Engineer: The target is the co-chaperonin GroES from an uncultured virus, and the site spans several strands and loops. The binder is a nanobody, numbered sequentially along its chain.

Target: MSQIKFQPLRDWVVFNIPNIEKTDSGIIVPDQAKPSMTSNIVEVLAAGPDCKMVKEGDTVLVHPESPALVINVHSKEYACVNEFQVVGIVE

Starting nanobody: QVQLQESGGGLVQAGGSLRLSCAASERSFRAYQMGWFRQAPGREREFLAQINSSGSTTYYAESVKDRTTISRDNAKNTVYLEMNNLNADDTGIYFCAARLFFGGPGPEGYAYWGQGTQVTVSS

The two are predicted to dock like this:
């Protein structure tokens, strides 16, 4: 379990910034030719207490028109949306 | 938070070209899909072009696709717009915008916007 030392409030859902691979020299964006890669399917790193269905560790599909926000926590960037922007949990 | 700043606007002769730049303030720029929009007075903001995070996939509005190029330089945290054969209808404020998810050309998916740069096309 990844612990980001951040507890989102209400129904916020936090995940890693999608489509990024890291190297020692910086951030590398994944090749668009990878057929299983989708920017709006993400793993939940943390979920607020008011989330009714979504929880930490879920893989979720976020509505692609969501204006996801970038946050900086302990010098690392993450993305977040509210639970209502989640279309479903991918099993 | 990504902050975006457009440059390269100004007065351009009809039939000429524009080349706009949009500088981003964040290292995570490489993660964003970028778009260019414009707005003429009294009109809605119009989509022009978008480019995915790697720069490998572009999409253009039909009205401008034959004379417009979007590109990006992820090492410089910059996205560019080039448009040729300008006419008076191209006058307006040009905005760059950023979003995290790949999606359609509508403005509602774009979370971050620059302040815009004025382009005026003269005869």
């Amino acid at each position: 379990m990844s612990q980001i030392k951040f507890q989102p409030l209400r129904d916020w859902v936090v995940f890693n910034i999608p489509n990024i691979e890291k190297t020692d020299s910086g951030i590398i964006v994944p090749d668009q030719a990878k057929p299983s890669m989708t920017s709006n399917i993400v793993e939940v790193l943390a979920a607020g207490p008011d989330c009714k269905m979504v929880k930490e560790g879920d893989t979720v599909l976020v509505h692609p028109e969501s204006p996801a926000l970038v946050i900086n926590v302990h010098s690392k960037e993450y993305a977040c949306v509210n639970e209502f922007q989640v279309v479903g949990i991918v099993e | 938070q990504v902050q975006l700043q457009e440059s390269g606007g100004g007065l351009v002769q009809a039939g000429g070209s524009l080349r706009l730049s949009c500088a981003a303030s964040e290292r995570s720029f490489r993660a964003y899909q970028m778009g260019w929009f414009r707005q003429a007075p009294g009109r809605e903001r119009e989509f022009l072009a978008q480019i995915n995070s790697s720069g490998s996939t572009t999409y253009y509005a039909e009205s401008v696709k034959d004379r417009t190029t979007i590109s990006r330089d992820n090492a410089k945290n910059t996205v560019y717009l080039e448009m040729n054969n300008l006419n008076a209808d191209d006058t307006g404020i040009y905005f760059c915008a950023a979003r995290l998810f790949f999606g359609g050309p509508g403005p509602e998916g774009y979370a971050y916007w620059g302040q815009g740069t004025q382009v005026t096309v003269s005869s």

Analyst: The site mixes hydrophobic target residues, including F15, V62 and V70, with acidic E65 and E77. None of these binders has been made or tested, so all structures and outcomes are predictions. Residues are the binder's unless marked as the target's.

Engineer: The first trial makes S28->V and G109->A. S28 in CDR1 hydrogen-bonds to target E77, and G109 in CDR3 grazes target E65, S66 and P67. Should binding hold, rise or fall?

Analyst: It is predicted to rise, making this the working design. V28 packs against target I17, A109 against target E65, and R27 gains a salt bridge to target E77. Together these probably outweigh the lost hydrogen bond.

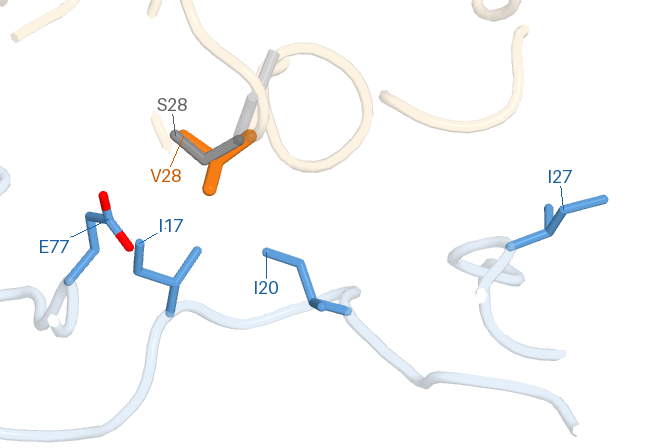
S28->V, old side chain gray and new orange, with target I17, I20 and E77 in blue. Each close-up shows one of several predicted models, with close polar atoms joined by dashes; a bond that most other predictions lack is treated as absent in the text.

Engineer: Would S54->F with A109->K be preferred? S54 has no stable contact, and A109 rests on target E65.

Analyst: No, the working design is predicted to bind far better. The variant has no reliable placement, so contacts cannot explain why.

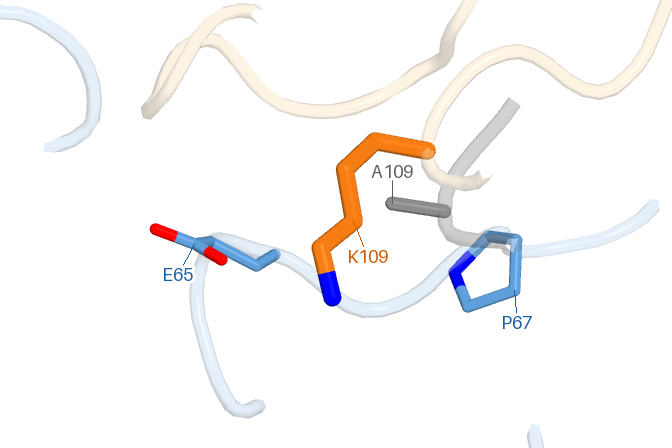
A109->K beside target E65 and P67.

Engineer: Would R30->S, S54->D and G104->S alter binding? R30 grazes target N19, S54 is free, and the G104 backbone hydrogen-bonds to target E65.

Analyst: Yes, predicted binding weakens. That hydrogen bond disappears, as does R99's salt bridge to target E65, and S30 and D54 make no lasting contact. Glycine may allow a backbone shape that serine disfavors.

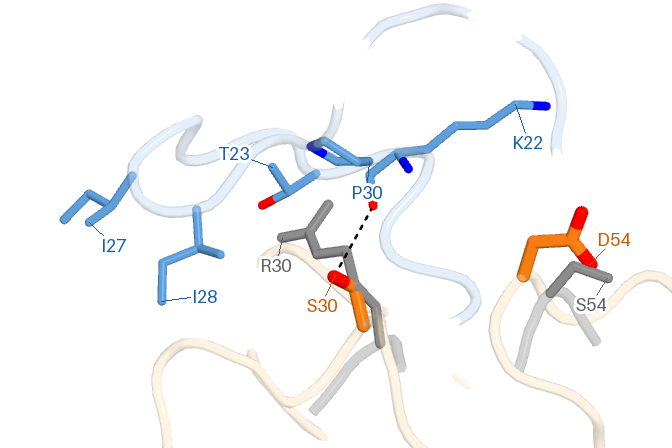
R30->S and S54->D with target K22, I27 and I28.

Engineer: Classify R30->N, G103->P and A111->I as stronger, weaker or unchanged. R30 and G103 skim target N19 and E65 respectively, and A111 lies against target P67.

Analyst: Much weaker in the prediction, with no dependable pose. Proline may restrict CDR3, though its effect is not isolated.

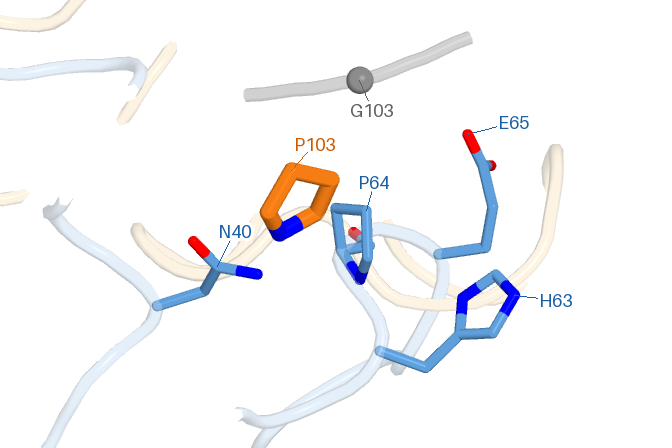
G103->P overlaid on the earlier pose, near target P64 and E65.

Engineer: Do R30->S, F101->L and A111->Q help, or are they a liability? R30 and A111 sit as before, and F101 nestles among target F15, S39, N40, V62, P64 and A68.

Analyst: They are a large predicted liability. No clear binding mode emerges, but leucine may underfill that pocket.

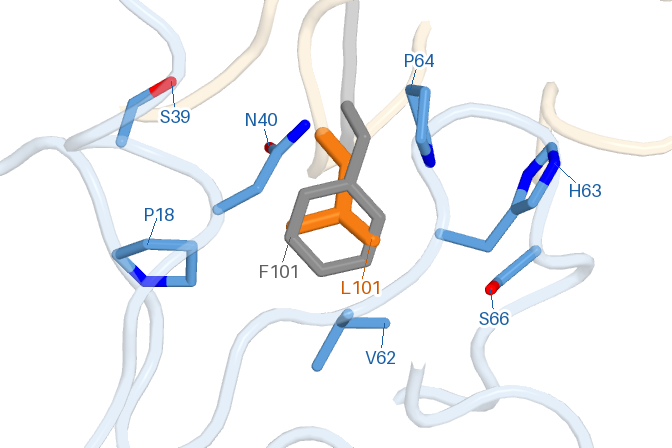
F101->L among target N40, V62 and P64.

Engineer: Do S53->K, L100->Q and F102->V improve recognition? S53 brushes target N19, L100 packs against target A68 and V70, and F102 brushes target S39 and P64.

Analyst: No, computed recognition worsens sharply and the pose is uncertain. Polar glutamine plausibly suits that hydrophobic patch poorly.

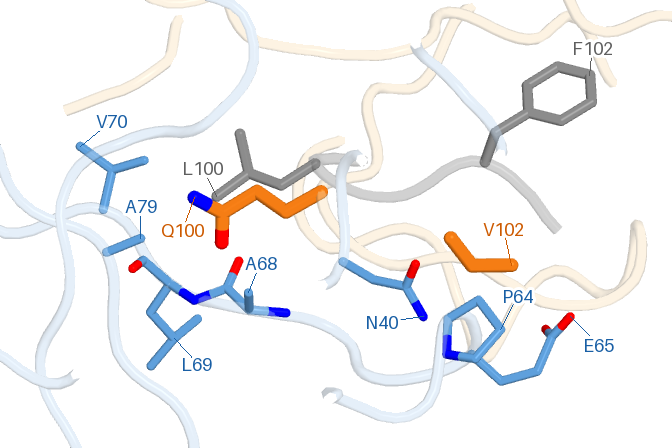
L100->Q and F102->V overlaid on the earlier pose, near target P64, A68 and V70.

Engineer: Should Q33->N, F101->Y and A109->G keep, gain or lose binding? Q33 grazes target N19, F101 fills its pocket, and A109 meets target E65.

Analyst: A large loss is expected, with no trustworthy placement. Burying tyrosine's hydroxyl in the pocket could be costly.

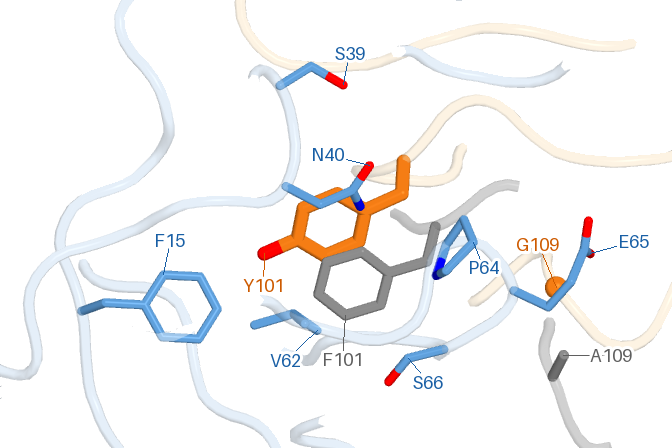
F101->Y and A109->G with target F15, V62 and E65.

Engineer: Would R30->S, F101->L and Y110->F beat the working design? R30 skims target N19, F101 occupies the pocket, and Y110 has no regular partner.

Analyst: No, the working design is predicted to bind better. L101 touches target N40, V62, S66 and A68 but misses target F15, S39 and P64, suggesting an underfilled pocket. S30 and F110 make only glancing contacts. F102 gains a backbone hydrogen bond to target N40, and R99 loses its salt bridge.

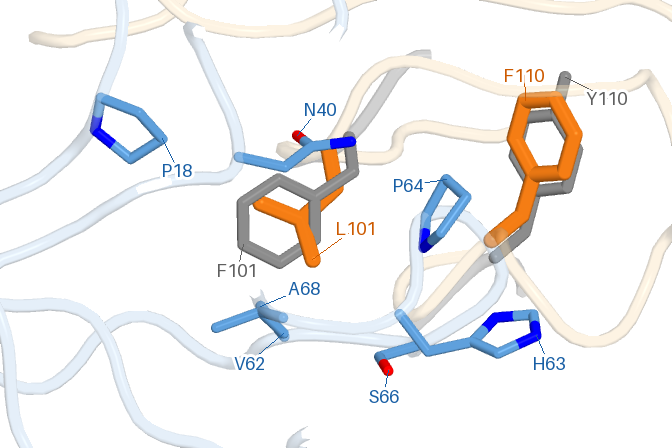
F101->L and Y110->F with target N40, V62, S66 and A68.

Engineer: Would N52->S, S54->D and F102->W make a difference? Neither CDR2 residue has a stable contact, and F102 only brushes target S39 and P64.

Analyst: Yes, predicted binding strengthens, and all three carry forward. W102 packs against target M37, while S52 and D54 graze target S36 and P35. The broader ring against methionine may explain the gain, which comes despite losing R99's salt bridge.

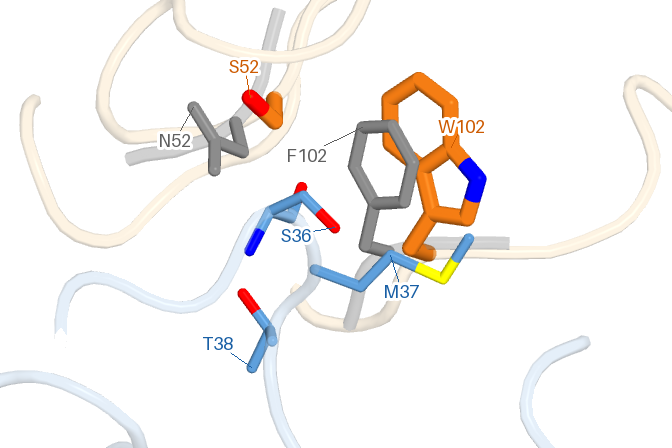
F102->W and N52->S beside target S36, M37 and T38.

Engineer: Where do R27->Y, Y32->I and A111->Y fall: stronger, weaker or unchanged? R27 pairs with target E77, Y32 rests on target V70, and A111 on target P67.

Analyst: Far weaker, by prediction, and without a settled pose. Removing the charge pair or crowding the target's proline could contribute.

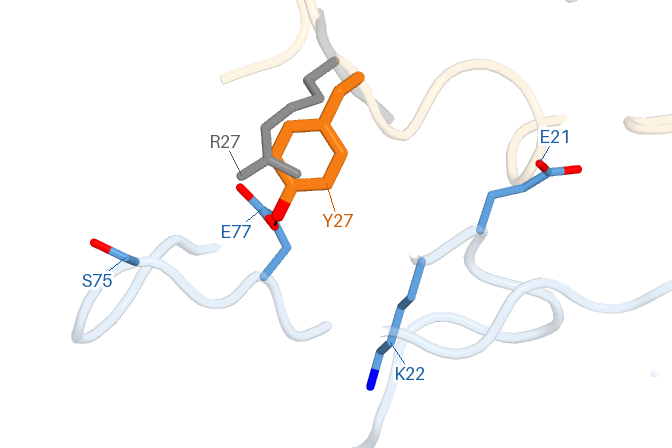
R27->Y near target S75 and E77.

Engineer: Are V28->F, G104->L and A111->S an asset or a liability? V28 now contacts target I20 and E77, G104 grazes target E65, and A111 meets target P67.

Analyst: A major predicted liability. F28 adds target I27 and S111 hydrogen-bonds to the backbone of target A68, but F101 loses that alanine. L104 still only grazes target E65. The added bulk may shift how the loops sit.

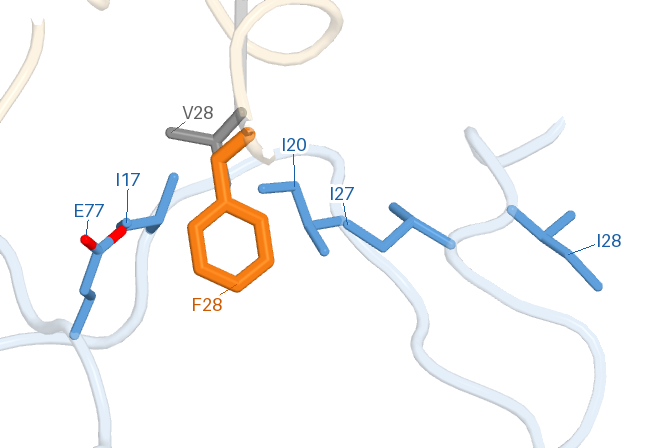
V28->F with target I20, I27 and E77.

Engineer: Is recognition better with S56->I, F101->W and A109->P? S56 skims target S36, F101 sits in its pocket, and A109 touches target E65.

Analyst: No, it is predicted to be far worse. I56 loses touch, yet W101 keeps the pocket contacts and hydrogen-bonds to the backbone of target S39, P109 retains target E65, and R99's salt bridge returns. The contacts do not explain the loss.

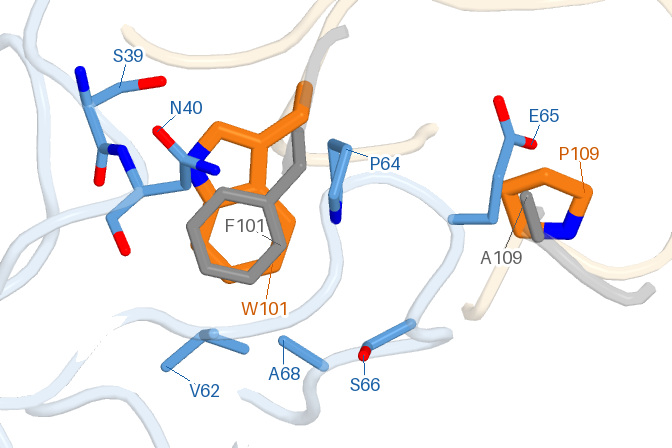
F101->W and A109->P with target S39, V62 and E65.

Engineer: Would binding hold, rise or fall with R30->Y, A109->Y and Y112->I? R30 now rests on target I28, A109 on target E65, and Y112 hydrogen-bonds to the backbone of target V70.

Analyst: It is expected to fall steeply, with no reliable pose. Isoleucine's side chain cannot supply that hydrogen bond, which may contribute.

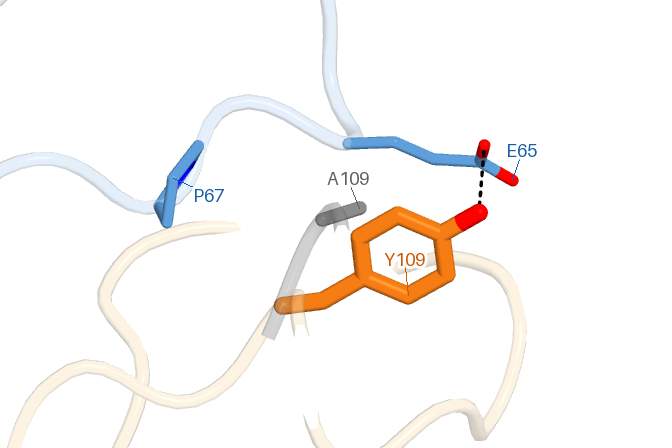
A109->Y beside target E65 and P67.

Engineer: Would Y32->F, L100->I and G106->R be preferred? Y32 contacts target V70, L100 contacts target P18 and A68, and G106 has no stable partner.

Analyst: Yes, predicted binding is far better, and this becomes the working design. F32 and I100 keep those partners, while R106 packs against target E65 and forms a salt bridge with it. T57 gains target M37, and Y112 gains target L69. Charge pairing is a plausible cause, but no mutation is isolated.

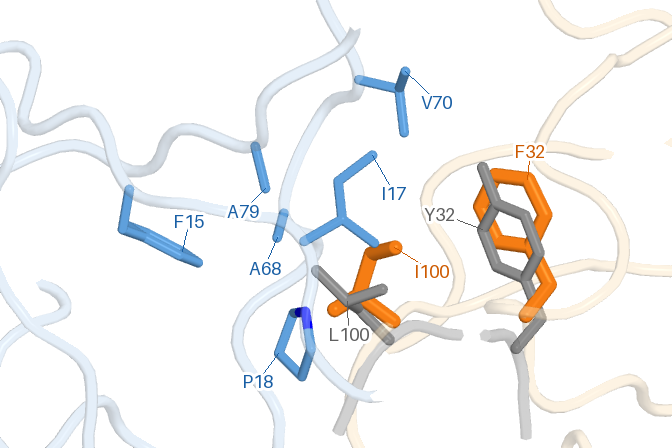
L100->I and Y32->F with target P18, A68 and V70.

Engineer: Would E26->I, I100->L and Y112->F change binding? E26 sits near like-charged target E77, I100 touches target P18 and A68, and Y112 engages target L69 and the backbone of target V70.

Analyst: Yes, modelled binding is much weaker. I26 is disengaged, L100 adds target F15 and T38, and F101 loses target A68. F112 packs against target L69 and V70 without the hydrogen bond, so the missing hydroxyl may matter.

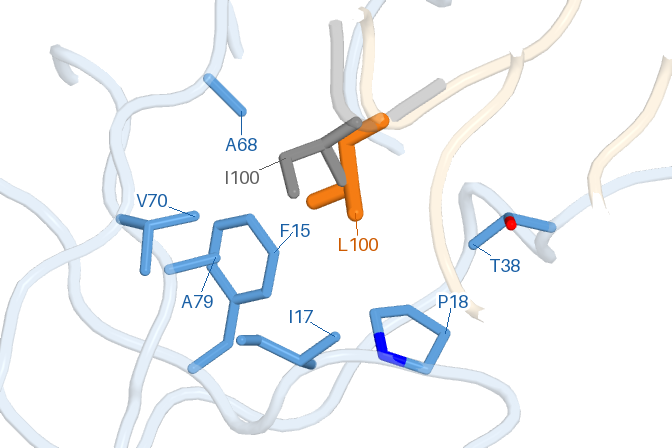
I100->L among target F15, P18, T38 and A68.

Engineer: Sort A31->L, S52->P and D54->L as stronger, weaker or unchanged. A31 rests on target I20, S52 grazes target M37, and D54 is now free.

Analyst: Weaker, as computed. L31 reaches target I17 and N19, L54 reaches target I20 and E21, and P52 has no lasting contact. T57 and W102 both lose target M37, and V28 loses target I20, which probably outweighs the new packing.

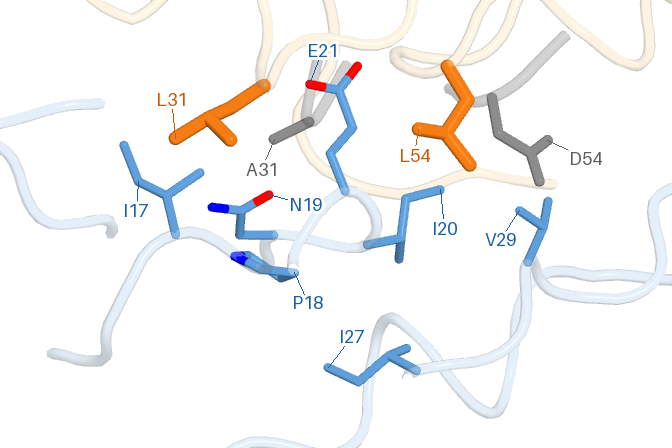
A31->L and D54->L with target I17, N19, I20 and E21.

Engineer: Do R30->H, R99->T and Y112->F help or hurt? R30 brushes target N19, while R99 and Y112 hydrogen-bond to the target backbone at P64 and V70.

Analyst: They hurt predicted binding greatly. H30 gains target I20 and K22, and W102 gains target P64, but T99 only skims target S66 and F112 offers packing alone. Losing both hydrogen bonds is a likely cause.

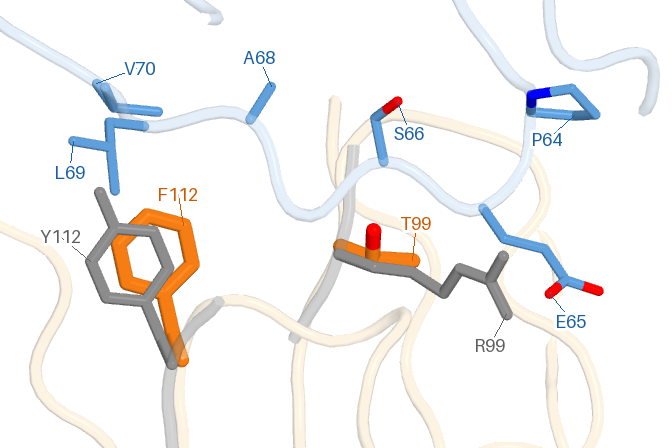
Y112->F and R99->T with target P64, L69 and V70.

Engineer: Do V28->D, G104->R and Y112->R improve recognition? V28 lies against target I17, I20 and E77, G104 skims target E65, and Y112 holds target L69 and V70.

Analyst: No, predicted recognition is far worse. R104 forms a salt bridge with target E65, but D28 disengages and R112 only grazes target V70. Aspartate probably fits poorly on a hydrophobic patch beside a glutamate.

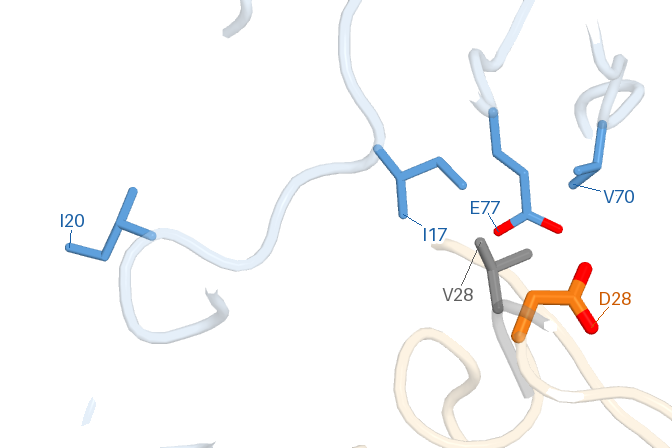
V28->D near target I17, I20 and E77.

Engineer: Which design is best overall?

Analyst: The one carrying S28->V, Y32->F, N52->S, S54->D, L100->I, F102->W, G106->R and G109->A, which is predicted to bind far better than the start, with a confidently modelled interface.

Its sequence: QVQLQESGGGLVQAGGSLRLSCAASERVFRAFQMGWFRQAPGREREFLAQISSDGSTTYYAESVKDRTTISRDNAKNTVYLEMNNLNADDTGIYFCAARIFWGGPRPEAYAYWGQGTQVTVSS

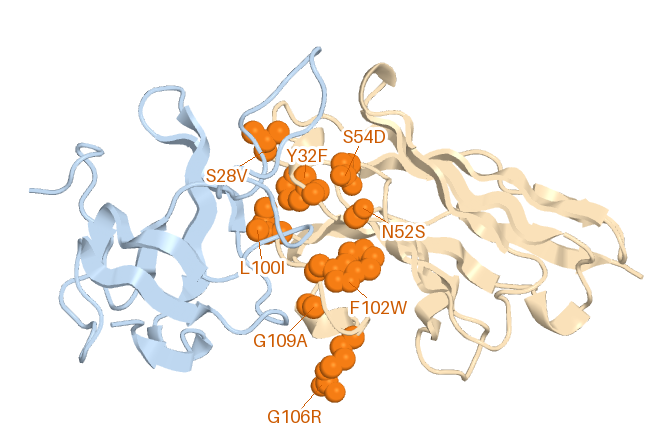
The final complex, target pale blue and binder pale orange, with changed side chains as orange spheres.

Engineer: What does this target want from a binder?

Analyst: The predictions favor a hydrophobic CDR3 core, with F101 in the pocket around target F15 and V62, I100 against target P18 and A68, and W102 on target M37. Around it they favor nonpolar V28 and F32, small A31, A109 and A111, and positive R27 and R106 facing target E77 and E65. R99 and Y112 supply hydrogen bonds to the target backbone.

They disfavor replacing F101, even with another aromatic, removing Y112's hydroxyl, enlarging G104, A109 or A111, and placing an acid at position 28. Since the mutations come in groups, each of these preferences is an inference.